The target was an HTH hxlR-type domain-containing protein from Actinomycetes, possibly a single domain of it.

Target sequence: MDRTGRAHRPEPGEGTSGAPQPRDDLNCQARSVMDRVGDKWSLAVVNQLSAGPRRFTEVRRMLPGINQRMLTSTLRALERDGLVSRTIHAQIPPRVDYELTALGRTLLDTVSSLFDWAASNAADIDEARRRYDARDRP

Starting nanobody (VHH) sequence: EVQLVESGGGLVQTGDSLRLSCAASGSDGIFLIMAWFRQAPGKQRELVARVLLSGSTKYADFAKVRFTISRDTAKQTVYLQMSSLRPEDTAVYYCAVQNIFNSYWGQGTQVTVSS

Computed backbone of the complex, before any changes:
């Protein structure tokens, strides 16, 4: 499925045993998008680009802790998934802009709801953790 | 660096209306959540309302009928329209915003509702 996400681990599709669904490619695509949601740098880059086109160095400056290699691979993965577009402007020197696509914007709406859920339930989650941690466990 | 500036507070009489606004200066990405909280003297800070990037809103029970939250994403600004104010609405009102990694809080604006 994936080269830097690299094609040859024990595949998540291992054991597609004999009852394939007509939409096996949709399951693969859904898993790929869920990998983006779980990757903090992918979401951070998408968030930065939501405000408008940015050059590489502008995005890097706004994301403390990301290095050049990591930002490069993150932008490539987002472009491959259709969440970010890359535009080369004919100038001297050439200007390269990264921009959030319409599809990328719909992902931010979904993530916003997830963050709201987490914030709204933080006290309940903390209480559940305290009860669990206080239990006598053999 | 992001800084939040609240405005619109003040002293009003019971039954009056006020509109609070909070503008963010600086940028480190779009805010997924923008919200208003309040803290009355001697009480814990409590949510008044929040609005998501989609426009979805949520209100505390005391605010559901009388208050309206809205946002202008292009201006990085969140508003709270308060109507039919009561003395128990007296508090410092804080705006808060959340992006992927960071929360930011304003310094607060005083709202005082006299009888």
């Amino acid at each position: 499925m994936d080269r830097t996400g690299r094609a040859h681990r024990p595949e998540p599709g291992e054991g597609t045993s004999g009852a394939p669904q007509p939409r096996d490619d949709l399951n693969c695509q859904a898993r790929s998008v869920m990998d983006r949601v779980g990757d903090k740098w992918s979401l951070a880059v998408v968030n930065q680009l939501s405000a408008g086109p940015r050059r590489f160095t502008e995005v890097r400056r706004m994301l403390p802790g990301i290095n050049q290699r990591m930002l490069t691979s993150t932008l490539r993965a987002l472009e491959r998934d259709g969440l970010v577009s890359r535009t080369i402007h004919a100038q001297i020197p050439p200007r390269v802009d990264y921009e959030l696509t319409a599809l990328g914007r719909t992902l931010l709406d979904t993530v916003s709801s997830l963050f709201d859920w987490a914030a709204s339930n933080a006290a309940d989650i903390d209480e559940a953790r305290r009860r669990y941690d206080a239990r006598d466990r053999p | 660096e992001v800084q939040l500036v609240e405005s619109g507070g003040g002293l009003v009489q019971t039954g009056d209306s006020l509109r609070l606004s909070c503008a963010a200066s600086g940028s480190d990405g779009i805010f997924l959540i923008m919200a208003w909280f309040r803290q009355a003297p001697g009480k814990q800070r409590e949510l008044v309302a929040r609005v998501l990037l989609s426009g979805s809103t949520k209100y505390a029970d005391f605010a559901k009928v009388r208050f309206t939250i809205s946002r202008d994403t292009a201006k990085q600004t969140v508003y709270l329209q308060m109507s039919s104010l009561r003395p128990e609405d007296t508090a410092v009102y804080y705006c808060a915003v959340q992006n992927i990694f960071n929360s930011y809080w304003g310094q607060g604006t005083q709202v005082t509702v006299s009888s």

All structures and binding effects described here were inferred by computation, not observed in experiments.

## Mutant 1: Ile30Val/Leu52Gln

With Ile30Val/Leu52Gln, predicted affinity fell below that of the starting nanobody, which remained the template. Binder Ile30 in CDR1 had rested against target Ser50, and binder Leu52 in CDR2 against target Asp116. The substitutions shortened one hydrophobic side chain and made the other polar, but the mutant could not be placed reliably on the target, so the cause stayed unclear.

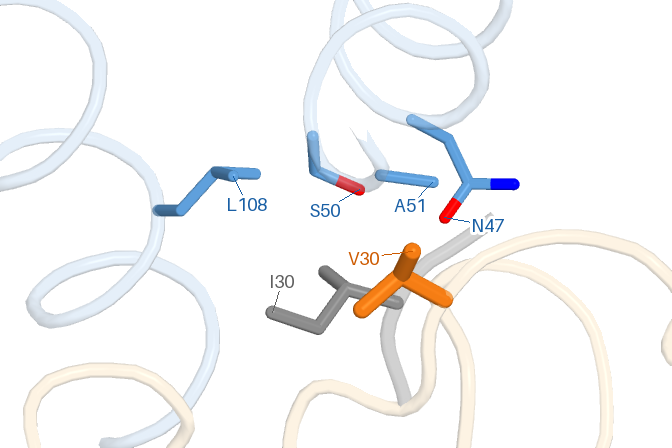
Ile30Val near target Asn47, Ser50 and Ala51, with the old side chain gray, the new one orange and target residues blue. In every panel, a dashed line is a polar contact in that particular model; the text goes by what most predictions agree on, which may be fewer bonds.

## Mutant 2: Arg50Leu/Asn99Glu

Arg50Leu/Asn99Glu was predicted to impair binding and was dropped. Binder Arg50 in CDR2 had formed a salt bridge with target Asp116, while binder Asn99 in CDR3 only grazed target Asn47 and Phe115. No dependable complex emerged. Leucine cannot pair with a carboxylate, so losing the bridge was a plausible cause, though the glutamate may have contributed.

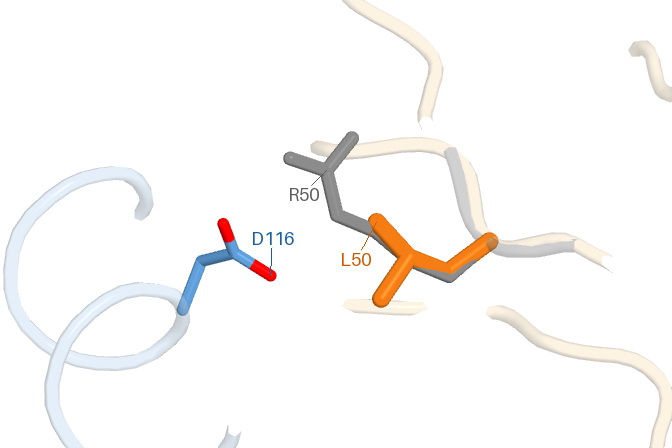
Arg50Leu beside target Asp116, with the mutant overlaid on the template's pose.

## Mutant 3: Ile30Ala/Asn99Asp

Predicted affinity rose with Ile30Ala/Asn99Asp, which became the template. Binder residue 30 exchanged packing against target Ser50 for backbone hydrogen bonds to target Asn47 and Ser50, and binder Asp99 merely brushed target Phe115. Elsewhere, binder Asp28 reached target Arg54 and Met62, binder Gln98 met target Phe115, and binder Ile100 left target Asn47. The small alanine may have let CDR1 settle more comfortably, but neither substitution was tested alone.

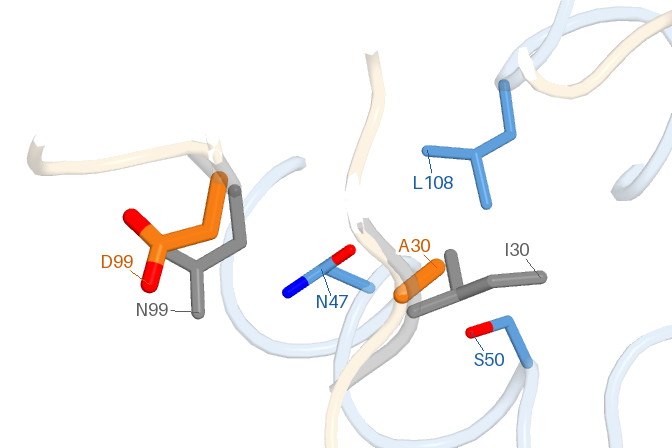
Ile30Ala/Asn99Asp with target Asn47, Ser50 and Leu108.

## Mutant 4: Asp28Asn/Ile100Leu

Asp28Asn/Ile100Leu left predicted affinity essentially unchanged, and the template was retained. In CDR1, residue 28 traded a backbone hydrogen bond to target Arg54 and contact with target Met62 for a backbone bond to target Gln48. In CDR3, Leu100 added target Ala44 and Asn47 to the existing Leu43 and Phe115 contacts, while binder Phe101 lost target Ala44. Gains and losses may have cancelled.

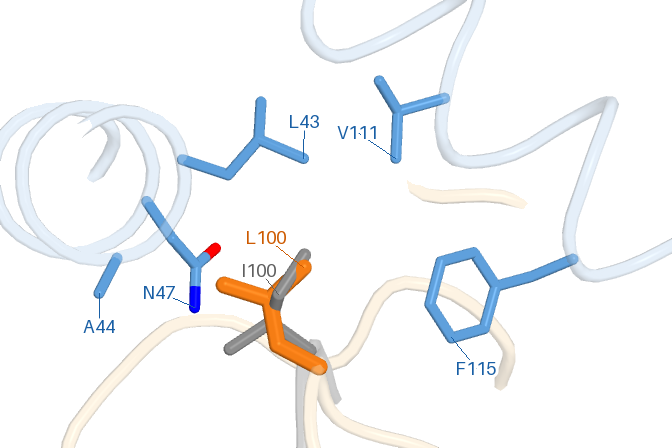
Ile100Leu among target Leu43, Ala44, Asn47 and Phe115.

## Mutant 5: Arg50Tyr/Ile100Gly

Arg50Tyr/Ile100Gly caused a steep fall in predicted affinity and was discarded. Its binding geometry was uncertain, but both changes removed potentially useful chemistry. Neutral tyrosine could not reproduce the salt bridge to target Asp116, and glycine had no side chain to cover hydrophobic target Leu43 and Phe115.

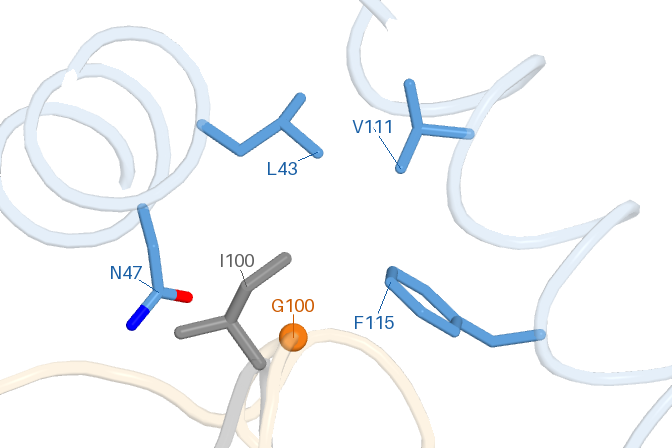
Ile100Gly with target Leu43, Asn47, Val111 and Phe115.

## Mutant 6: Asp28Thr/Ile100Val

Asp28Thr/Ile100Val was predicted to improve binding, and both substitutions were carried forward. Binder Thr28 preserved the contacts with target Arg54 and Met62 and added a hydrogen bond to target Gln48. Binder Val100 stayed against target Leu43 but touched target Asn47 instead of Phe115. Threonine's hydroxyl can donate or accept hydrogen bonds, and valine offers a branched hydrophobic surface in less space; either could have helped.

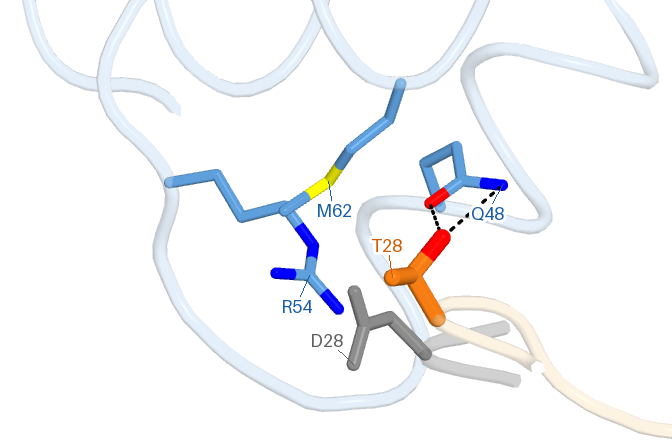
Asp28Thr near target Gln48, Arg54 and Met62.

## Mutant 7: Ser54Pro/Phe101Leu

With Ser54Pro/Phe101Leu, predicted affinity rose, giving a new template. Pro54 in CDR2 lay against target Asp109, as serine had. Leu101 in CDR3 contacted target Lys40 and Ala44, whereas the template's phenylalanine reached only Ala44. Binder Val100 also gained target Ala44, and binder Leu52 lost target Ser113. Proline may have steadied its loop, or leucine may have fitted the helix surface better than a flat ring.

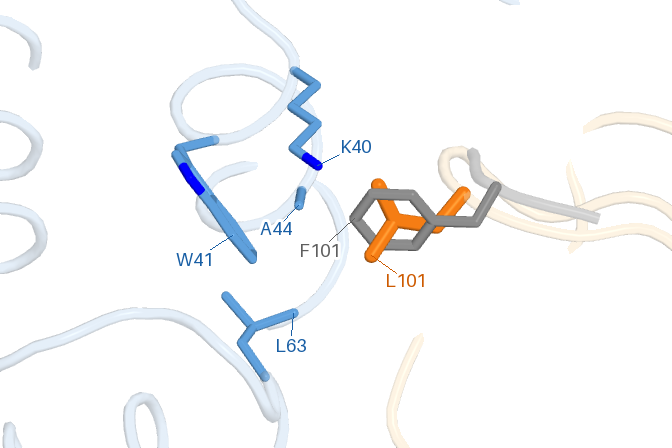
Phe101Leu beside target Lys40, Trp41, Ala44 and Leu63.

## Mutant 8: Gly29His/Gln98Lys

Gly29His/Gln98Lys raised predicted affinity and took over as the template. Gly29 in CDR1 had scarcely reached the target, whereas histidine laid its polar ring against target Asn47 and Gln48, plausibly filling unused space. Lys98 in CDR3 kept glutamine's contact with target Phe115, and its share of the gain was unknown. Binder Val100 acquired a backbone hydrogen bond to target Asn47. Binder Thr28 replaced its backbone bond to target Arg54 with another hydrogen bond to that residue, releasing target Gln48 and Met62.

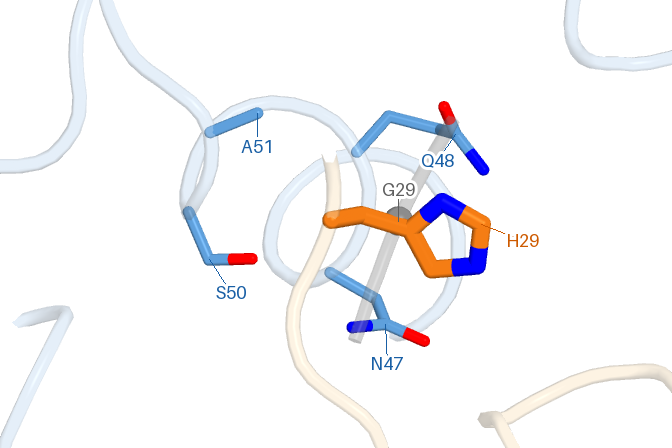
Gly29His with target Asn47, Gln48, Ser50 and Ala51.

## Mutant 9: Thr28Asp/His29Gly

Predicted affinity fell sharply with the double reversion Thr28Asp/His29Gly, so the template stood. Binder Asp28 turned the hydrogen bond with target Arg54 into a salt bridge, but glycine gave up the packing against target Asn47 and Gln48. A charge pair can contribute little when water competes for it, and this one apparently did not make up for what was removed.

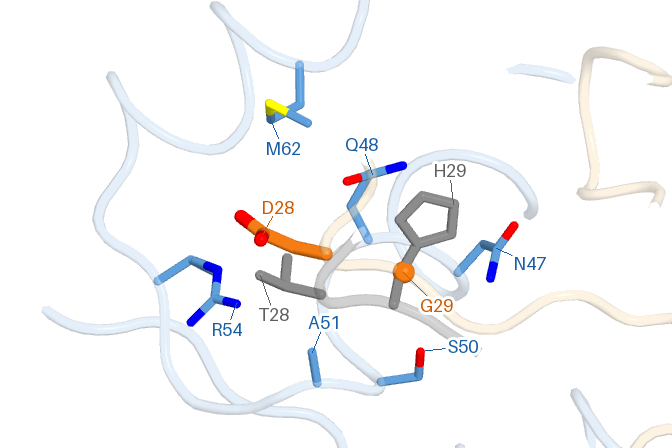
Thr28Asp/His29Gly near target Asn47, Gln48, Arg54 and Met62.

## Mutant 10: Ala30Ile/Pro54Ser

Ala30Ile/Pro54Ser was predicted to impair binding severely and was not kept. Binder Ile30 retained the backbone bonds to target Asn47 and Ser50 and added packing against target Ser50 and Ala51, while binder Ser54 nearly lost touch with target Asp109. CDR1 even gained hydrogen bonds elsewhere, so the contacts explained the fall poorly. Crowding at position 30 or a looser CDR2 remained possibilities.

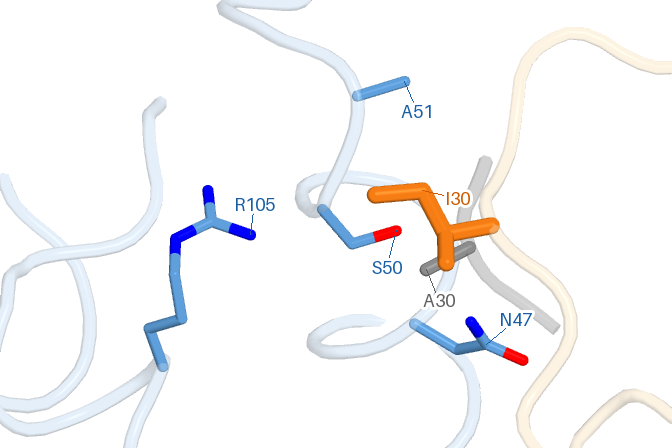
Ala30Ile beside target Asn47, Ser50, Ala51 and Arg105.

## Mutant 11: Leu32Ile/Leu53Phe

A large fall in predicted affinity followed Leu32Ile/Leu53Phe, leaving the template in place. Ile32 in CDR1 touched the same target residues as leucine: Leu108, Ser112 and Phe115. Phe53 in CDR2 spread beyond target Leu108 to Arg105 and Asp109. No lost contact accounted for the result, although isoleucine's branching near the backbone or the ring's bulk may have worsened the fit.

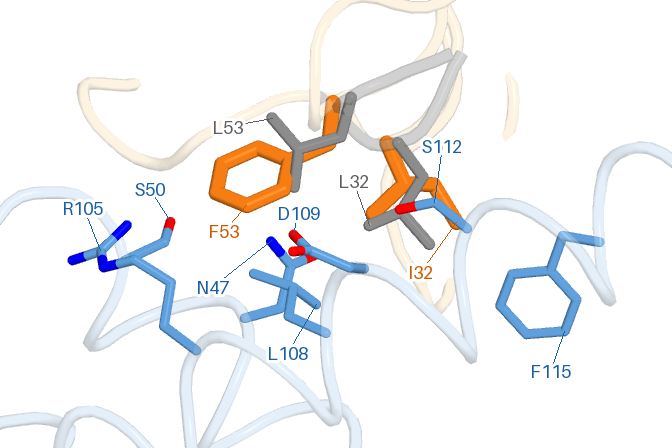
Leu32Ile/Leu53Phe with target Arg105, Leu108, Asp109, Ser112 and Phe115.

## Mutant 12: Leu52Pro/Leu101Met

Leu52Pro/Leu101Met greatly lowered predicted affinity and was set aside. In the template, Leu52 had contacted target Asp116, and Leu101 target Lys40 and Ala44; the mutant gave no trustworthy arrangement for comparison. Proline might have distorted the CDR2 backbone, and flexible methionine might have packed less firmly than leucine.

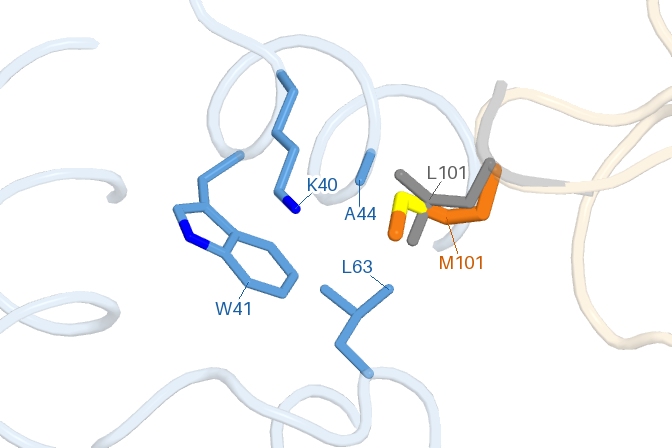
Leu101Met near target Lys40, Trp41 and Ala44, with the mutant superimposed on the template's pose.

## Mutant 13: Leu32Gln/Leu101Asn

With Leu32Gln/Leu101Asn, predicted affinity fell far below the template's, and neither change was retained. Binder Leu32 had covered target Leu108, Ser112 and Phe115, and binder Leu101 had met target Lys40 and Ala44. The new contacts could not be assigned with confidence. Burying amides against largely nonpolar surfaces costs hydrogen bonds to water, which offered a likely explanation.

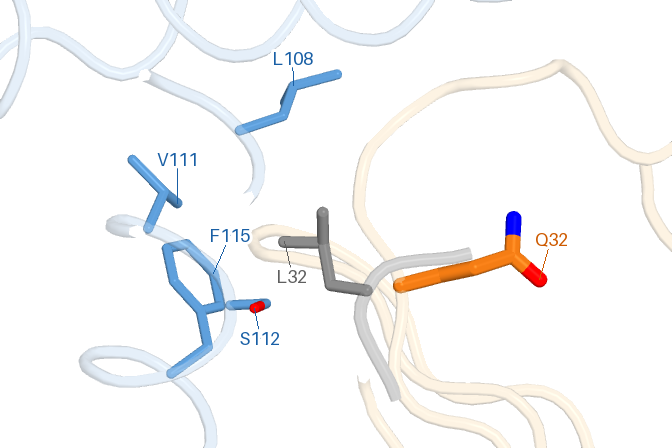
Leu32Gln among target Leu108, Val111, Ser112 and Phe115, with the mutant placed in the template's pose.

## Mutant 14: Thr28Phe/Leu101Trp

Thr28Phe/Leu101Trp was predicted to impair binding strongly and was dropped. Binder Phe28 lost the hydrogen bond to target Arg54, only skimming that residue and target Ala51. Binder Trp101 added target Trp41 to leucine's contacts, and binder His29 gained a hydrogen bond to target Gln48, but binder Val100 lost target Ala44. The missing hydroxyl, or a bulky indole displacing its neighbour, may have outweighed the additions.

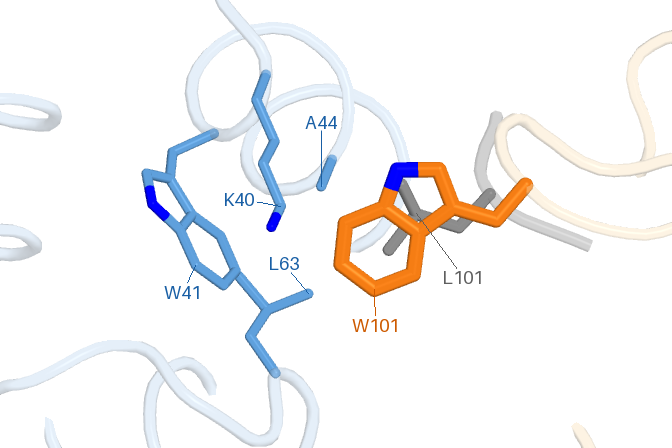
Leu101Trp beside target Lys40, Trp41, Ala44 and Leu63.

## Mutant 15: Leu32Ile/Val100Leu

Predicted affinity fell steeply with Leu32Ile/Val100Leu, and the template was unchanged. Binder Ile32 lost target Leu108, while binder Leu100 left target Ala44 and extended to target Val46, Leu108 and Val111. CDR1 contacts rearranged, with binder Ala30 losing its backbone bond to target Asn47. Leu100 had been tolerated in mutant 4, and Ile32 also appeared in mutant 11, so suspicion leaned toward Ile32, although it was never isolated.

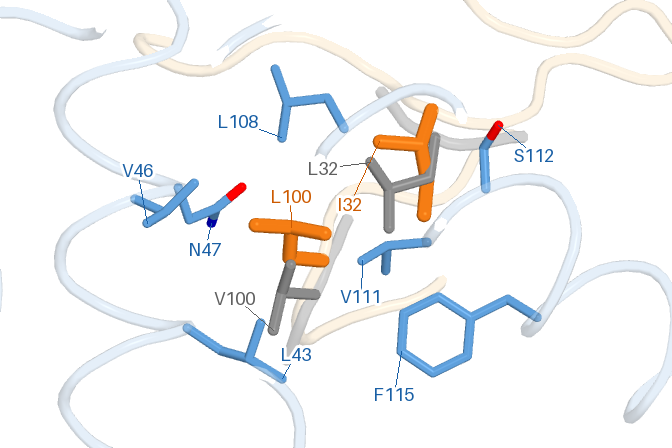
Leu32Ile/Val100Leu with target Leu43, Val46, Asn47, Leu108, Val111 and Phe115.

## Mutant 16: His29Gln/Val100Tyr

His29Gln/Val100Tyr brought a large fall in predicted affinity and was not adopted. Binder His29 had lain against target Asn47 and Gln48, and binder Val100 among target Leu43, Ala44 and Asn47. Tyrosine was plausibly too large for that site, and glutamine may have replaced the ring poorly, but the modelled complex was too uncertain to tell.

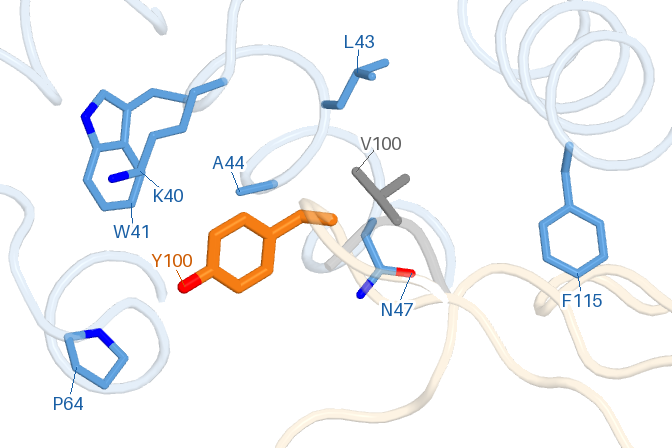
Val100Tyr near target Leu43, Ala44, Asn47 and Phe115.

## Mutant 17: Thr28Pro/Leu52Val

Thr28Pro/Leu52Val was predicted to impair binding greatly and was discarded. Binder Pro28 touched target Arg54 and Met62 without threonine's hydrogen bond, and binder Val52 contacted target Ser112 as well as Asp116. Binder Arg50 lost its packing against target Asp116 but gained a hydrogen bond to target Ser120, and binder His29 gained one to target Gln48. These mixed changes did not clearly explain the fall, though the lost bond to target Arg54 may have mattered.

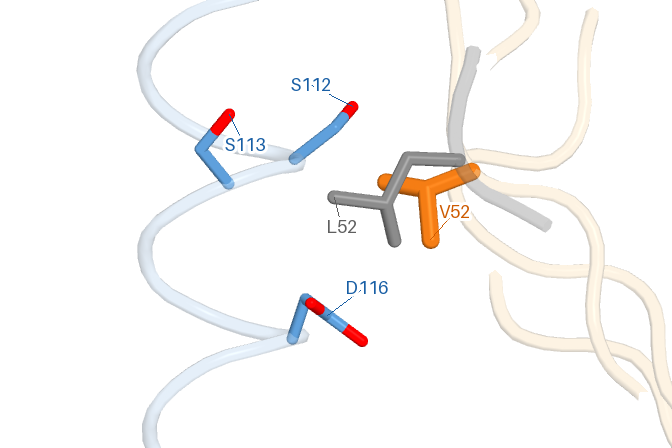
Leu52Val beside target Ser112, Ser113 and Asp116.

## What the predictions favored

The best design was mutant 8, with predicted affinity far above that of the start and a confidently modelled interface. It carried Asp28Thr/Gly29His/Ile30Ala/Ser54Pro/Gln98Lys/Asn99Asp/Ile100Val/Phe101Leu.

Final sequence: EVQLVESGGGLVQTGDSLRLSCAASGSTHAFLIMAWFRQAPGKQRELVARVLLPGSTKYADFAKVRFTISRDTAKQTVYLQMSSLRPEDTAVYYCAVKDVLNSYWGQGTQVTVSS

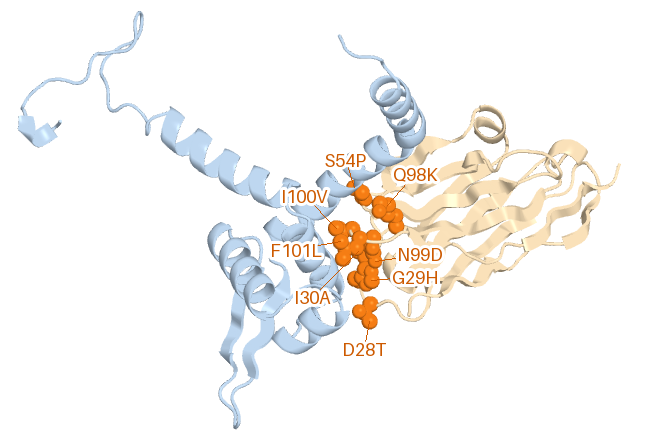
The final complex, with the target pale blue, the binder pale orange and side chains that differ from the start as orange spheres.

Because substitutions came in pairs, preferences at single positions remained inferences. Against the target's helices, the predictions favored moderately sized aliphatic side chains: binder Leu32 on target Leu108, Ser112 and Phe115, binder Leu53 on target Leu108, binder Val100 on target Leu43, Ala44 and Asn47, and binder Leu101 on target Lys40 and Ala44. Binder Ile33 and Lys98 also covered target Phe115, while binder Leu52 and Pro54 met target Asp116 and Asp109, respectively.

Around this packing, the favored design kept a positive charge at binder position 50 for target Asp116, and a hydrogen bond from binder Lys58, never varied, to target Ser120. In CDR1, it offered a small hydroxyl side chain at 28 for target Arg54, histidine at 29 for target Asn47 and Gln48, and a small residue at 30, bonded through the backbone to target Asn47 and Ser50.

The predictions disfavored mutants that replaced binder Arg50 or Leu52, put isoleucine at 32, placed amides at 32 and 101, reduced 29 or 100 to glycine, or introduced large aromatics at 28, 53, 100 or 101. A close fit appeared to matter more than touching additional target residues.